# Designing a minibinder for an NYN domain-containing protein

The target is an NYN domain-containing protein from the Parcubacteria group.

Target sequence: MPIDFRKLRILLERYCNLQFINYHIAIPARSDDVFRGTEIFLQKISSSVTLKKKLLKYTPVAGKFMKKADTDVEITLDTVRNIDNLNVVIIVSGDSDFLELKNYVVHDKKKNILFVGYEENMAWELRQCWHLYVNRIKNEVAFQ

Starting binder: MSKLERVLRKNLNSKEIMEILFGKASDVDDVLKWKDGTVKIVKLESGKKAKVKVENGKIYAEEL

The predicted pose of the binder on its target:
Amino acid sequence: MPIDFRKLRILLERYCNLQFINYHIAIPARSDDVFRGTEIFLQKISSSVTLKKKLLKYTPVAGKFMKKADTDVEITLDTVRNIDNLNVVIIVSGDSDFLELKNYVVHDKKKNILFVGYEENMAWELRQCWHLYVNRIKNEVAFQ
Amino acid sequence: MSKLERVLRKNLNSKEIMEILFGKASDVDDVLKWKDGTVKIVKLESGKKAKVKVENGKIYAEEL
């Protein structure tokens, strides 16, 4: 289920002052079947977030191209570059690849980090950190 | 409307409220899963204690 980041922002702003919301995405090639749907989605959210785009990489394997869409490095660098001006970092992901980012934010910078994601997709390591399951707020953050 | 939209707090700052709401040690401690009428004393990392109550779909949190 896609998250309406406008609604999520409104909900979370009851507890902290959100400076910005960056949405990181790998953009498919125009020839990719998902290109048109991706553009429609990005237009829908563009007034609510700052888009951080990169090109989707296609790797040839066995006579076809495999897609690589991972933006974890870009999300991590964005956090590191901005952390001195923040008191809390909110990462909308349950991916354990962010555990080292948590260690940096909490232990090195003495700031707080909150992981937001679906309960079924939240890595066990992140369940030991501050977290919010989308399952608990589904009706409040879903698109109509 | 989620319980997060109806949180009432007294003498607790934003960090303390986020700790109560999101800093759970297990899913059993998840205030969002408490049955209506549940009242518990929560100890914050600082040692401060808060009375947390879920009533009529609202969360009340007050420093002791």

Nothing here has been tested at the bench: all structures and effects on binding are computer predictions.

## The binder's loops and the edge of the interface

What happens with aspartate in place of the binder's Asn11 and serine in place of its Lys40? Neither original residue, one in a loop and one in a strand, has a lasting contact with the target. Predicted affinity decreases, so the starting binder remains the parent sequence. The new residues also stay clear of the target, yet the binder settles in a different pose. The contacts do not explain why.

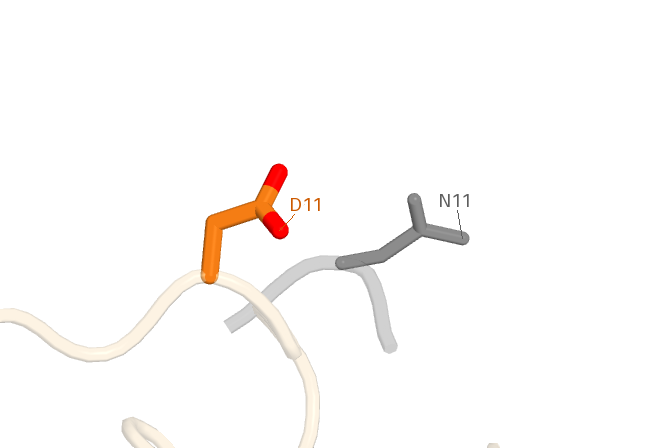
Aspartate in place of Asn11, with the old binder laid onto the new pose and no target residue near enough to draw; in close-ups, old side chains are gray, new ones orange and target residues blue. Only one of the repeated predictions is pictured each time, with dashes for its possible hydrogen bonds; the text counts only contacts that most of the models share.

What about aspartate in place of Lys24 and proline in place of Ala25? In this binder loop, Lys24 grazes the target's Arg127 and His131, and Ala25 grazes its Gln128. The variant comes out behind in the prediction and is dropped. The model finds no reliable placement for it. Reversing a charge and stiffening the backbone could each disturb the loop.

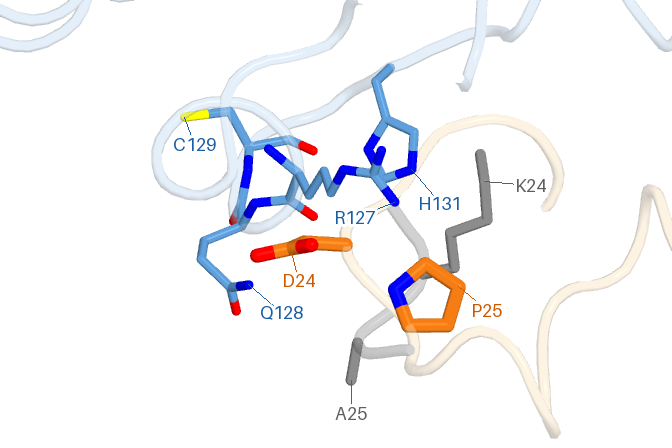
Aspartate in place of Lys24 and proline in place of Ala25, laid onto the earlier pose beside target Arg127, Gln128, Cys129 and His131.

How does the binder fare with leucine in place of Met1 and glutamate in place of Lys15? Met1, at the chain's tip, brushes target Glu140, while Lys15, in the binder's helix, brushes target Asn112 and Trp130. Predicted affinity decreases sharply, and the edits are discarded. The pose is again uncertain, and such faint original contacts offer little explanation.

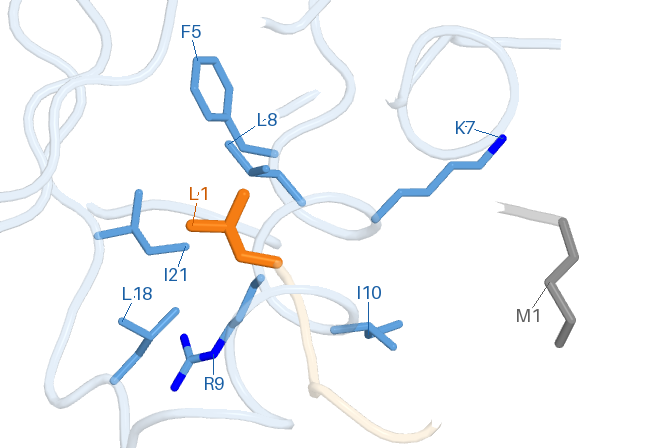
Leucine in place of Met1, laid onto the earlier pose, with target residues including Phe5, Lys7, Leu8 and Ile10.

## Around the target's Glu140, Gln128 and Arg136

What follows from glutamine in place of the binder's Glu5 and proline in place of its Lys24? Glu5, in the N-terminal loop, lies against the like-charged target Glu140 and forms a backbone hydrogen bond to target Arg14. Lys24 only skims target Arg127 and His131. Predicted affinity increases, and this variant becomes the parent sequence.

Gln5 rests against target Leu11 and Pro24 against target Gln128 and Cys129, although binder Ser14 loses its hydrogen bond to the backbone of target Tyr15. Removing the repulsion between glutamates may help, as may a more rigid loop, but this step cannot separate the two.

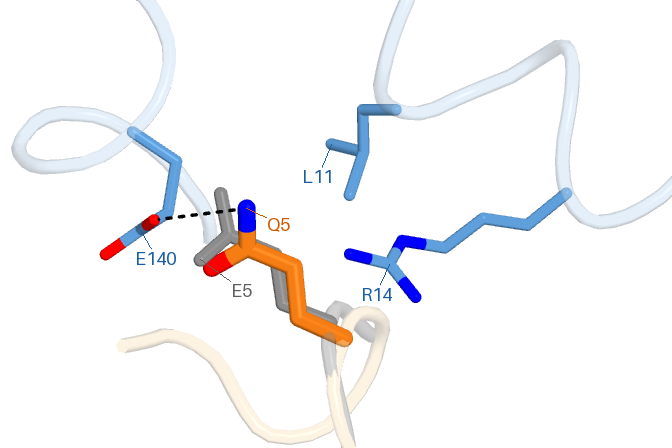
Glutamine in place of Glu5, with target Leu11, Arg14 and Glu140.

What do glutamine in place of Ser2 and leucine in place of Pro24 do? Binder Ser2 touches target Glu140 and makes a backbone hydrogen bond to it, while Pro24 meets target Gln128 and Cys129. Predicted affinity is much lower, so the parent sequence stands. No dependable pose emerges. Glutamine may be too large at position 2, or the loop may need proline's restraint.

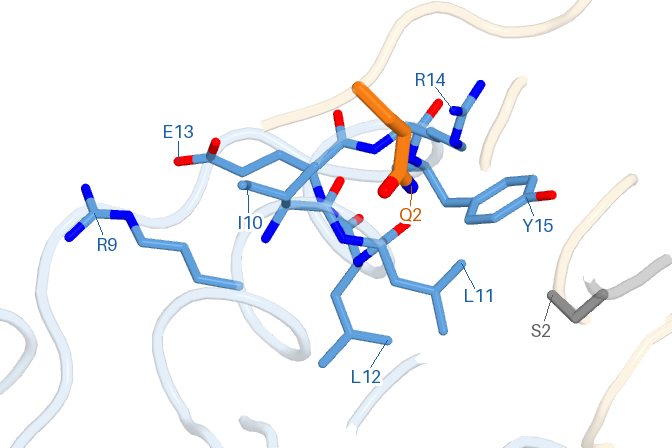
Glutamine in place of Ser2, laid onto the earlier pose, with the target stretch from Arg9 to Tyr15.

How does asparagine in place of Lys33 play out? This binder loop residue lies against target Arg136, putting positive charges side by side. The edit comes out ahead in the prediction and joins the parent sequence. Asn33 still touches Arg136, and binder Asp29 gains a salt bridge to that arginine, though Pro24 slips off target Cys129. Relief of charge repulsion is the likely reason for the gain.

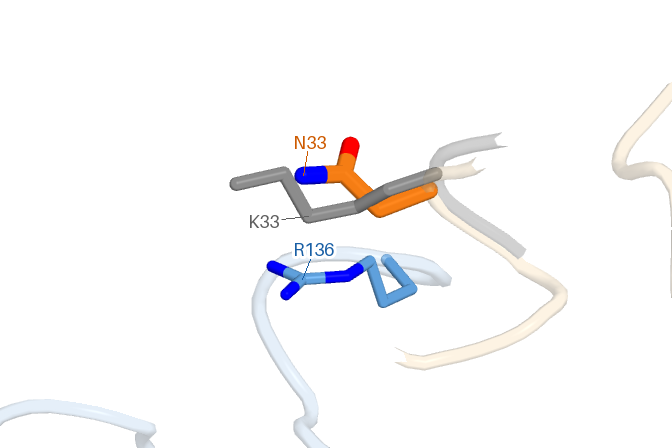
Asparagine in place of Lys33, beside target Arg136.

What is the effect of tyrosine in place of Gln5 and asparagine in place of Ser14? Binder Gln5 touches target Leu11 and has a backbone hydrogen bond to target Arg14. Ser14, in the binder's helix, just reaches target Tyr15. Predicted affinity is higher, and both edits are carried forward.

Tyr5 keeps the hydrogen bond and spreads across target Leu11, Arg14 and Glu140. Asn14 settles against Tyr15, and binder Leu4 adds a backbone hydrogen bond to Arg14. Fuller coverage of this target helix plausibly outweighs the loss of the Asp29 salt bridge and of binder Met18's contact with target Cys16. Either edit could be responsible.

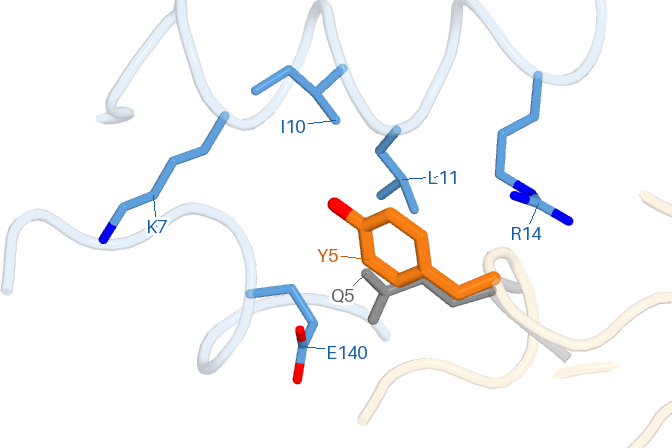
Tyrosine in place of Gln5, with target Lys7, Ile10, Leu11, Arg14 and Glu140.

What comes of lysine in place of the binder's Pro24 and valine in place of its Glu55? Pro24 sits against target Gln128 and Cys129; Glu55, on a strand, makes no persistent contact. The pair comes out far behind in the prediction and is set aside. Lys24 reaches only Gln128, Val55 stays off the target, and binder Phe22 no longer leans on target His131. Proline may help hold its neighbors in position, though an indirect effect of valine is also possible.

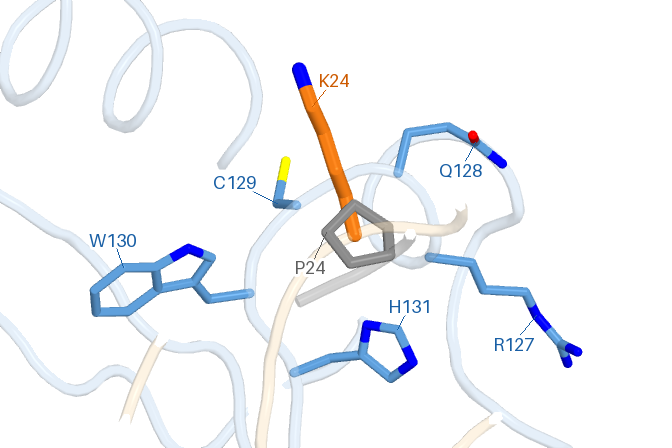
Lysine in place of Pro24, with the target stretch from Arg127 to His131.

## The patches at the target's Tyr15 and Tyr133

How do tyrosine in place of Leu4 and isoleucine in place of Val7 affect the binder? Its Leu4 nestles among target Leu11, Tyr15 and Leu132, with backbone hydrogen bonds to target Arg14 and Tyr15. Val7, on a strand, also touches Tyr15. Predicted affinity decreases steeply, and neither edit is kept. Ile7 still meets Tyr15, but Tyr4 holds no stable contact, suggesting that its ring does not fit where leucine does. Contacts elsewhere are reshuffled, with binder Leu32 leaving target Arg136.

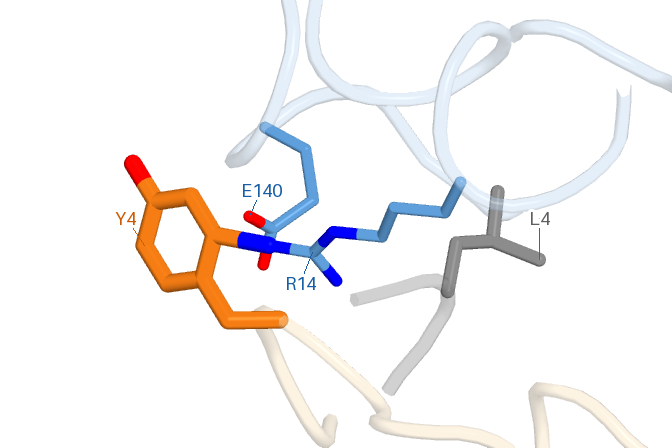
Tyrosine in place of Leu4, with the old binder laid onto the new pose, near target Arg14 and Glu140.

And arginine in place of Glu19, together with asparagine in place of Asp30? Glu19, in the binder's helix, rests on target Trp130. Asp30, in a loop, touches target Tyr133 and forms a salt bridge with target Arg136. Predicted affinity is far lower, leaving the parent sequence unchanged. The model cannot place this variant with confidence. Asparagine cannot form the salt bridge, which may matter, but the charge reversal at position 19 could too.

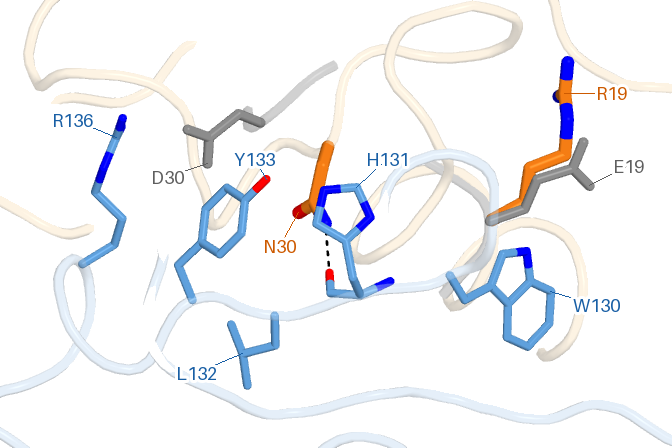
Arginine in place of Glu19 and asparagine in place of Asp30, with target Trp130, His131, Leu132, Tyr133 and Arg136.

Where do valine in place of Ile17 and tyrosine in place of Asp30 lead? Ile17 extends from the binder's helix to target Tyr15, and Asp30 lies by target Tyr133 and pairs with target Arg136. This variant comes out well behind in the prediction and is dropped. Val17 loses touch with the target. Tyr30 hydrogen-bonds to the Tyr133 backbone and lies against Arg136, but the salt bridge is gone, and binder Ser2 lets go of target Glu140. Both the shorter side chain and the missing charge may contribute.

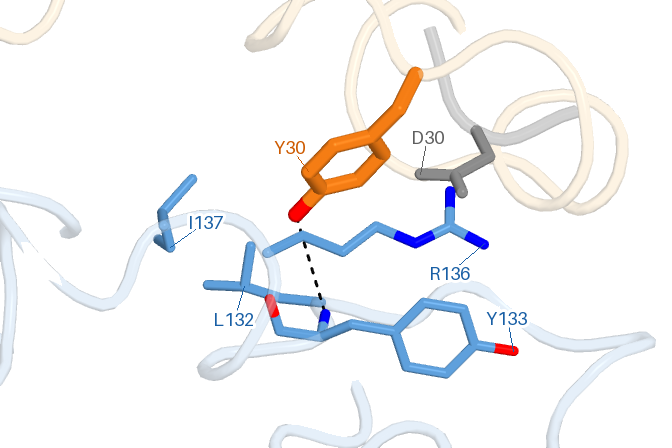
Tyrosine in place of Asp30, with target Leu132, Tyr133, Arg136 and Ile137.

What if tyrosine in place of Leu4 is paired with asparagine in place of Pro24? Binder Leu4 sits among target Leu11, Tyr15 and Leu132, and Pro24 against target Gln128 and Cys129. Predicted affinity decreases greatly, so the parent sequence is retained. Tyr4 again finds no lasting contact, and Asn24 only grazes target Arg127 and Gln128. The repeat strengthens the case against tyrosine at position 4, without isolating it.

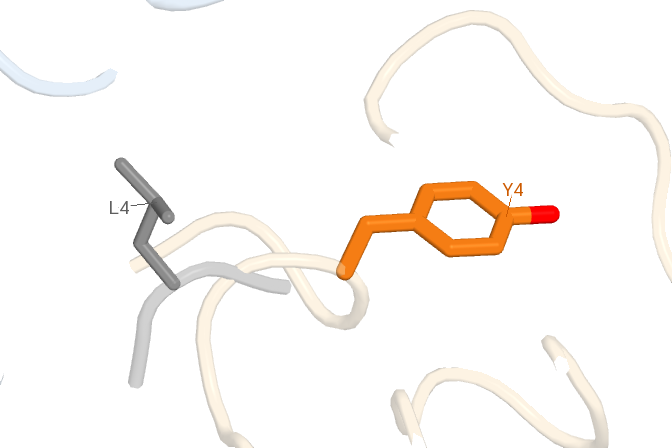
Tyrosine in place of Leu4, with the old binder laid onto the new pose and no target residue near enough to draw.

## The face of the binder's helix

What does glutamine in place of Asn14 change? This binder residue lies against target Tyr15. Predicted affinity is lower, and asparagine stays. Gln14 keeps the contact and adds a hydrogen bond to the Tyr15 backbone, but binder Val7 loses its hold on Tyr15. The longer amide may upset the arrangement around that ring, so a new hydrogen bond need not be a net gain.

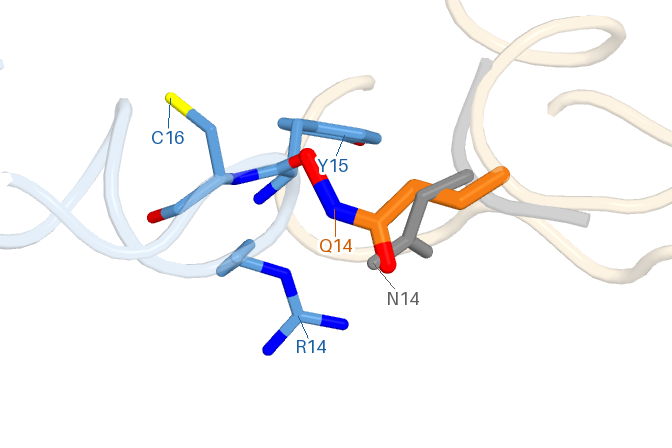
Glutamine in place of Asn14, with target Arg14, Tyr15 and Cys16.

What results from leucine in place of Tyr5 and alanine in place of Ile17? Binder Tyr5 covers target Leu11, Arg14 and Glu140, while Ile17 touches target Tyr15. The variant comes out far behind in the prediction and is discarded. The binder adopts another pose: Leu5 meets target Phe5, Ile21 and Val92 and forms a backbone hydrogen bond with target Asn22, while Ala17 has no regular partner. Shrinking both side chains probably leaves too little to favor the original placement.

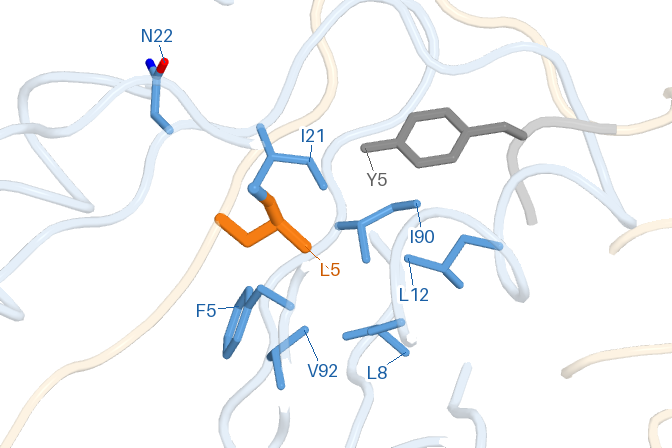
Leucine in place of Tyr5, with the old binder laid onto the new pose, among target residues including Phe5, Ile21, Asn22 and Val92.

How about glycine in place of Arg9 and leucine in place of Ile17? Arg9, on a binder strand, brushes target Arg14 and Tyr15, and Ile17 sits against that same tyrosine. Predicted affinity decreases, and the edits are not adopted. Gly9 makes no lasting contact, and Leu17 only skims Tyr15. Isoleucine's branching may suit this spot better, or glycine may loosen the strand.

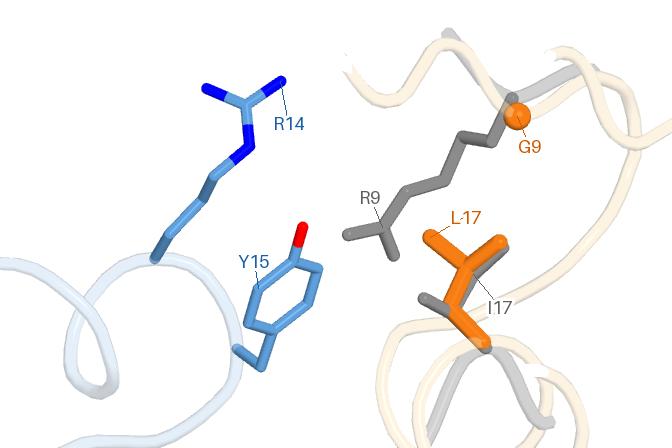
Glycine in place of Arg9 and leucine in place of Ile17, with target Arg14 and Tyr15.

What happens with alanine in place of Phe22? This ring on the binder's helix lies against target Leu114, Trp130, His131 and Leu132, and its backbone hydrogen-bonds to that of His131. Predicted affinity is much lower, so phenylalanine is kept. Ala22 preserves the hydrogen bond and the Trp130 contact but loses the rest. Binder Leu4 shifts too, leaving target Leu132 and Arg14 and meeting target Ile137. As the only edit, this points to the ring's hydrophobic bulk as a mainstay of the interface.

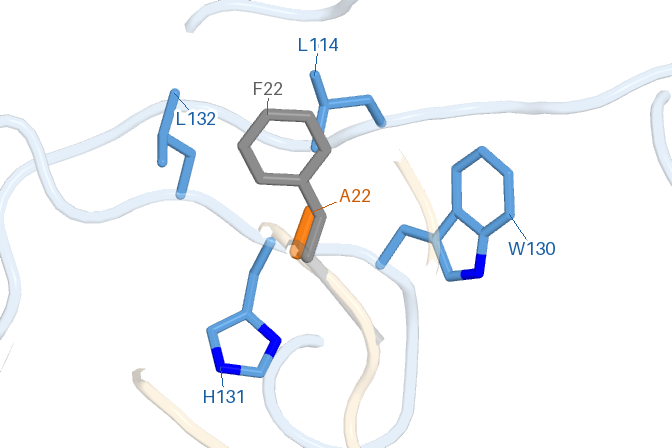
Alanine in place of Phe22, with target Leu114, Trp130, His131 and Leu132.

## The interface as a whole

The best design overall has tyrosine in place of Glu5, asparagine in place of Ser14, proline in place of Lys24 and asparagine in place of Lys33. Its predicted affinity is far higher than the starting binder's, and its interface is modelled with confidence.

Final binder: MSKLYRVLRKNLNNKEIMEILFGPASDVDDVLNWKDGTVKIVKLESGKKAKVKVENGKIYAEEL

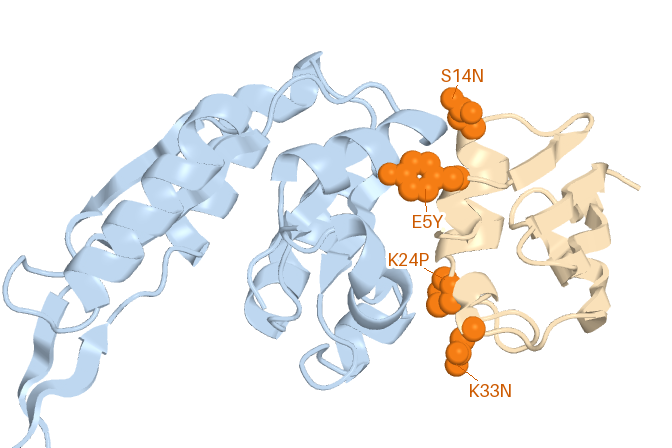
The whole final complex, with the target pale blue, the binder pale orange and side chains that differ from the start as orange spheres.

The predictions favor a binder that covers two neighboring hydrophobic patches. At the target's Leu114, Trp130 and Leu132, they favor a large nonpolar side chain such as binder Phe22. At the target's Leu11 and Tyr15, they favor binder Leu4 and Ile17, with Val7, Met18, Leu21 and the short amide of Asn14 also gathered around the tyrosine.

At the rim, the favored binder has a small Ser2 and an aromatic Tyr5 near target Glu140, and a rigid Pro24 by target Gln128 and Cys129. Beside target Arg136, it has an acidic Asp30 and a neutral Asn33. Only the preferences at binder positions 14, 22 and 33 come from single edits; the rest are less certain.

The predictions argue against placing like charges next to the target's Arg136 and, more tentatively, its Glu140. In the binder, they also disfavor tyrosine at position 4, a longer amide at 14, smaller side chains at 17 or 22, and giving up the proline at 24 or the negative charge at 30.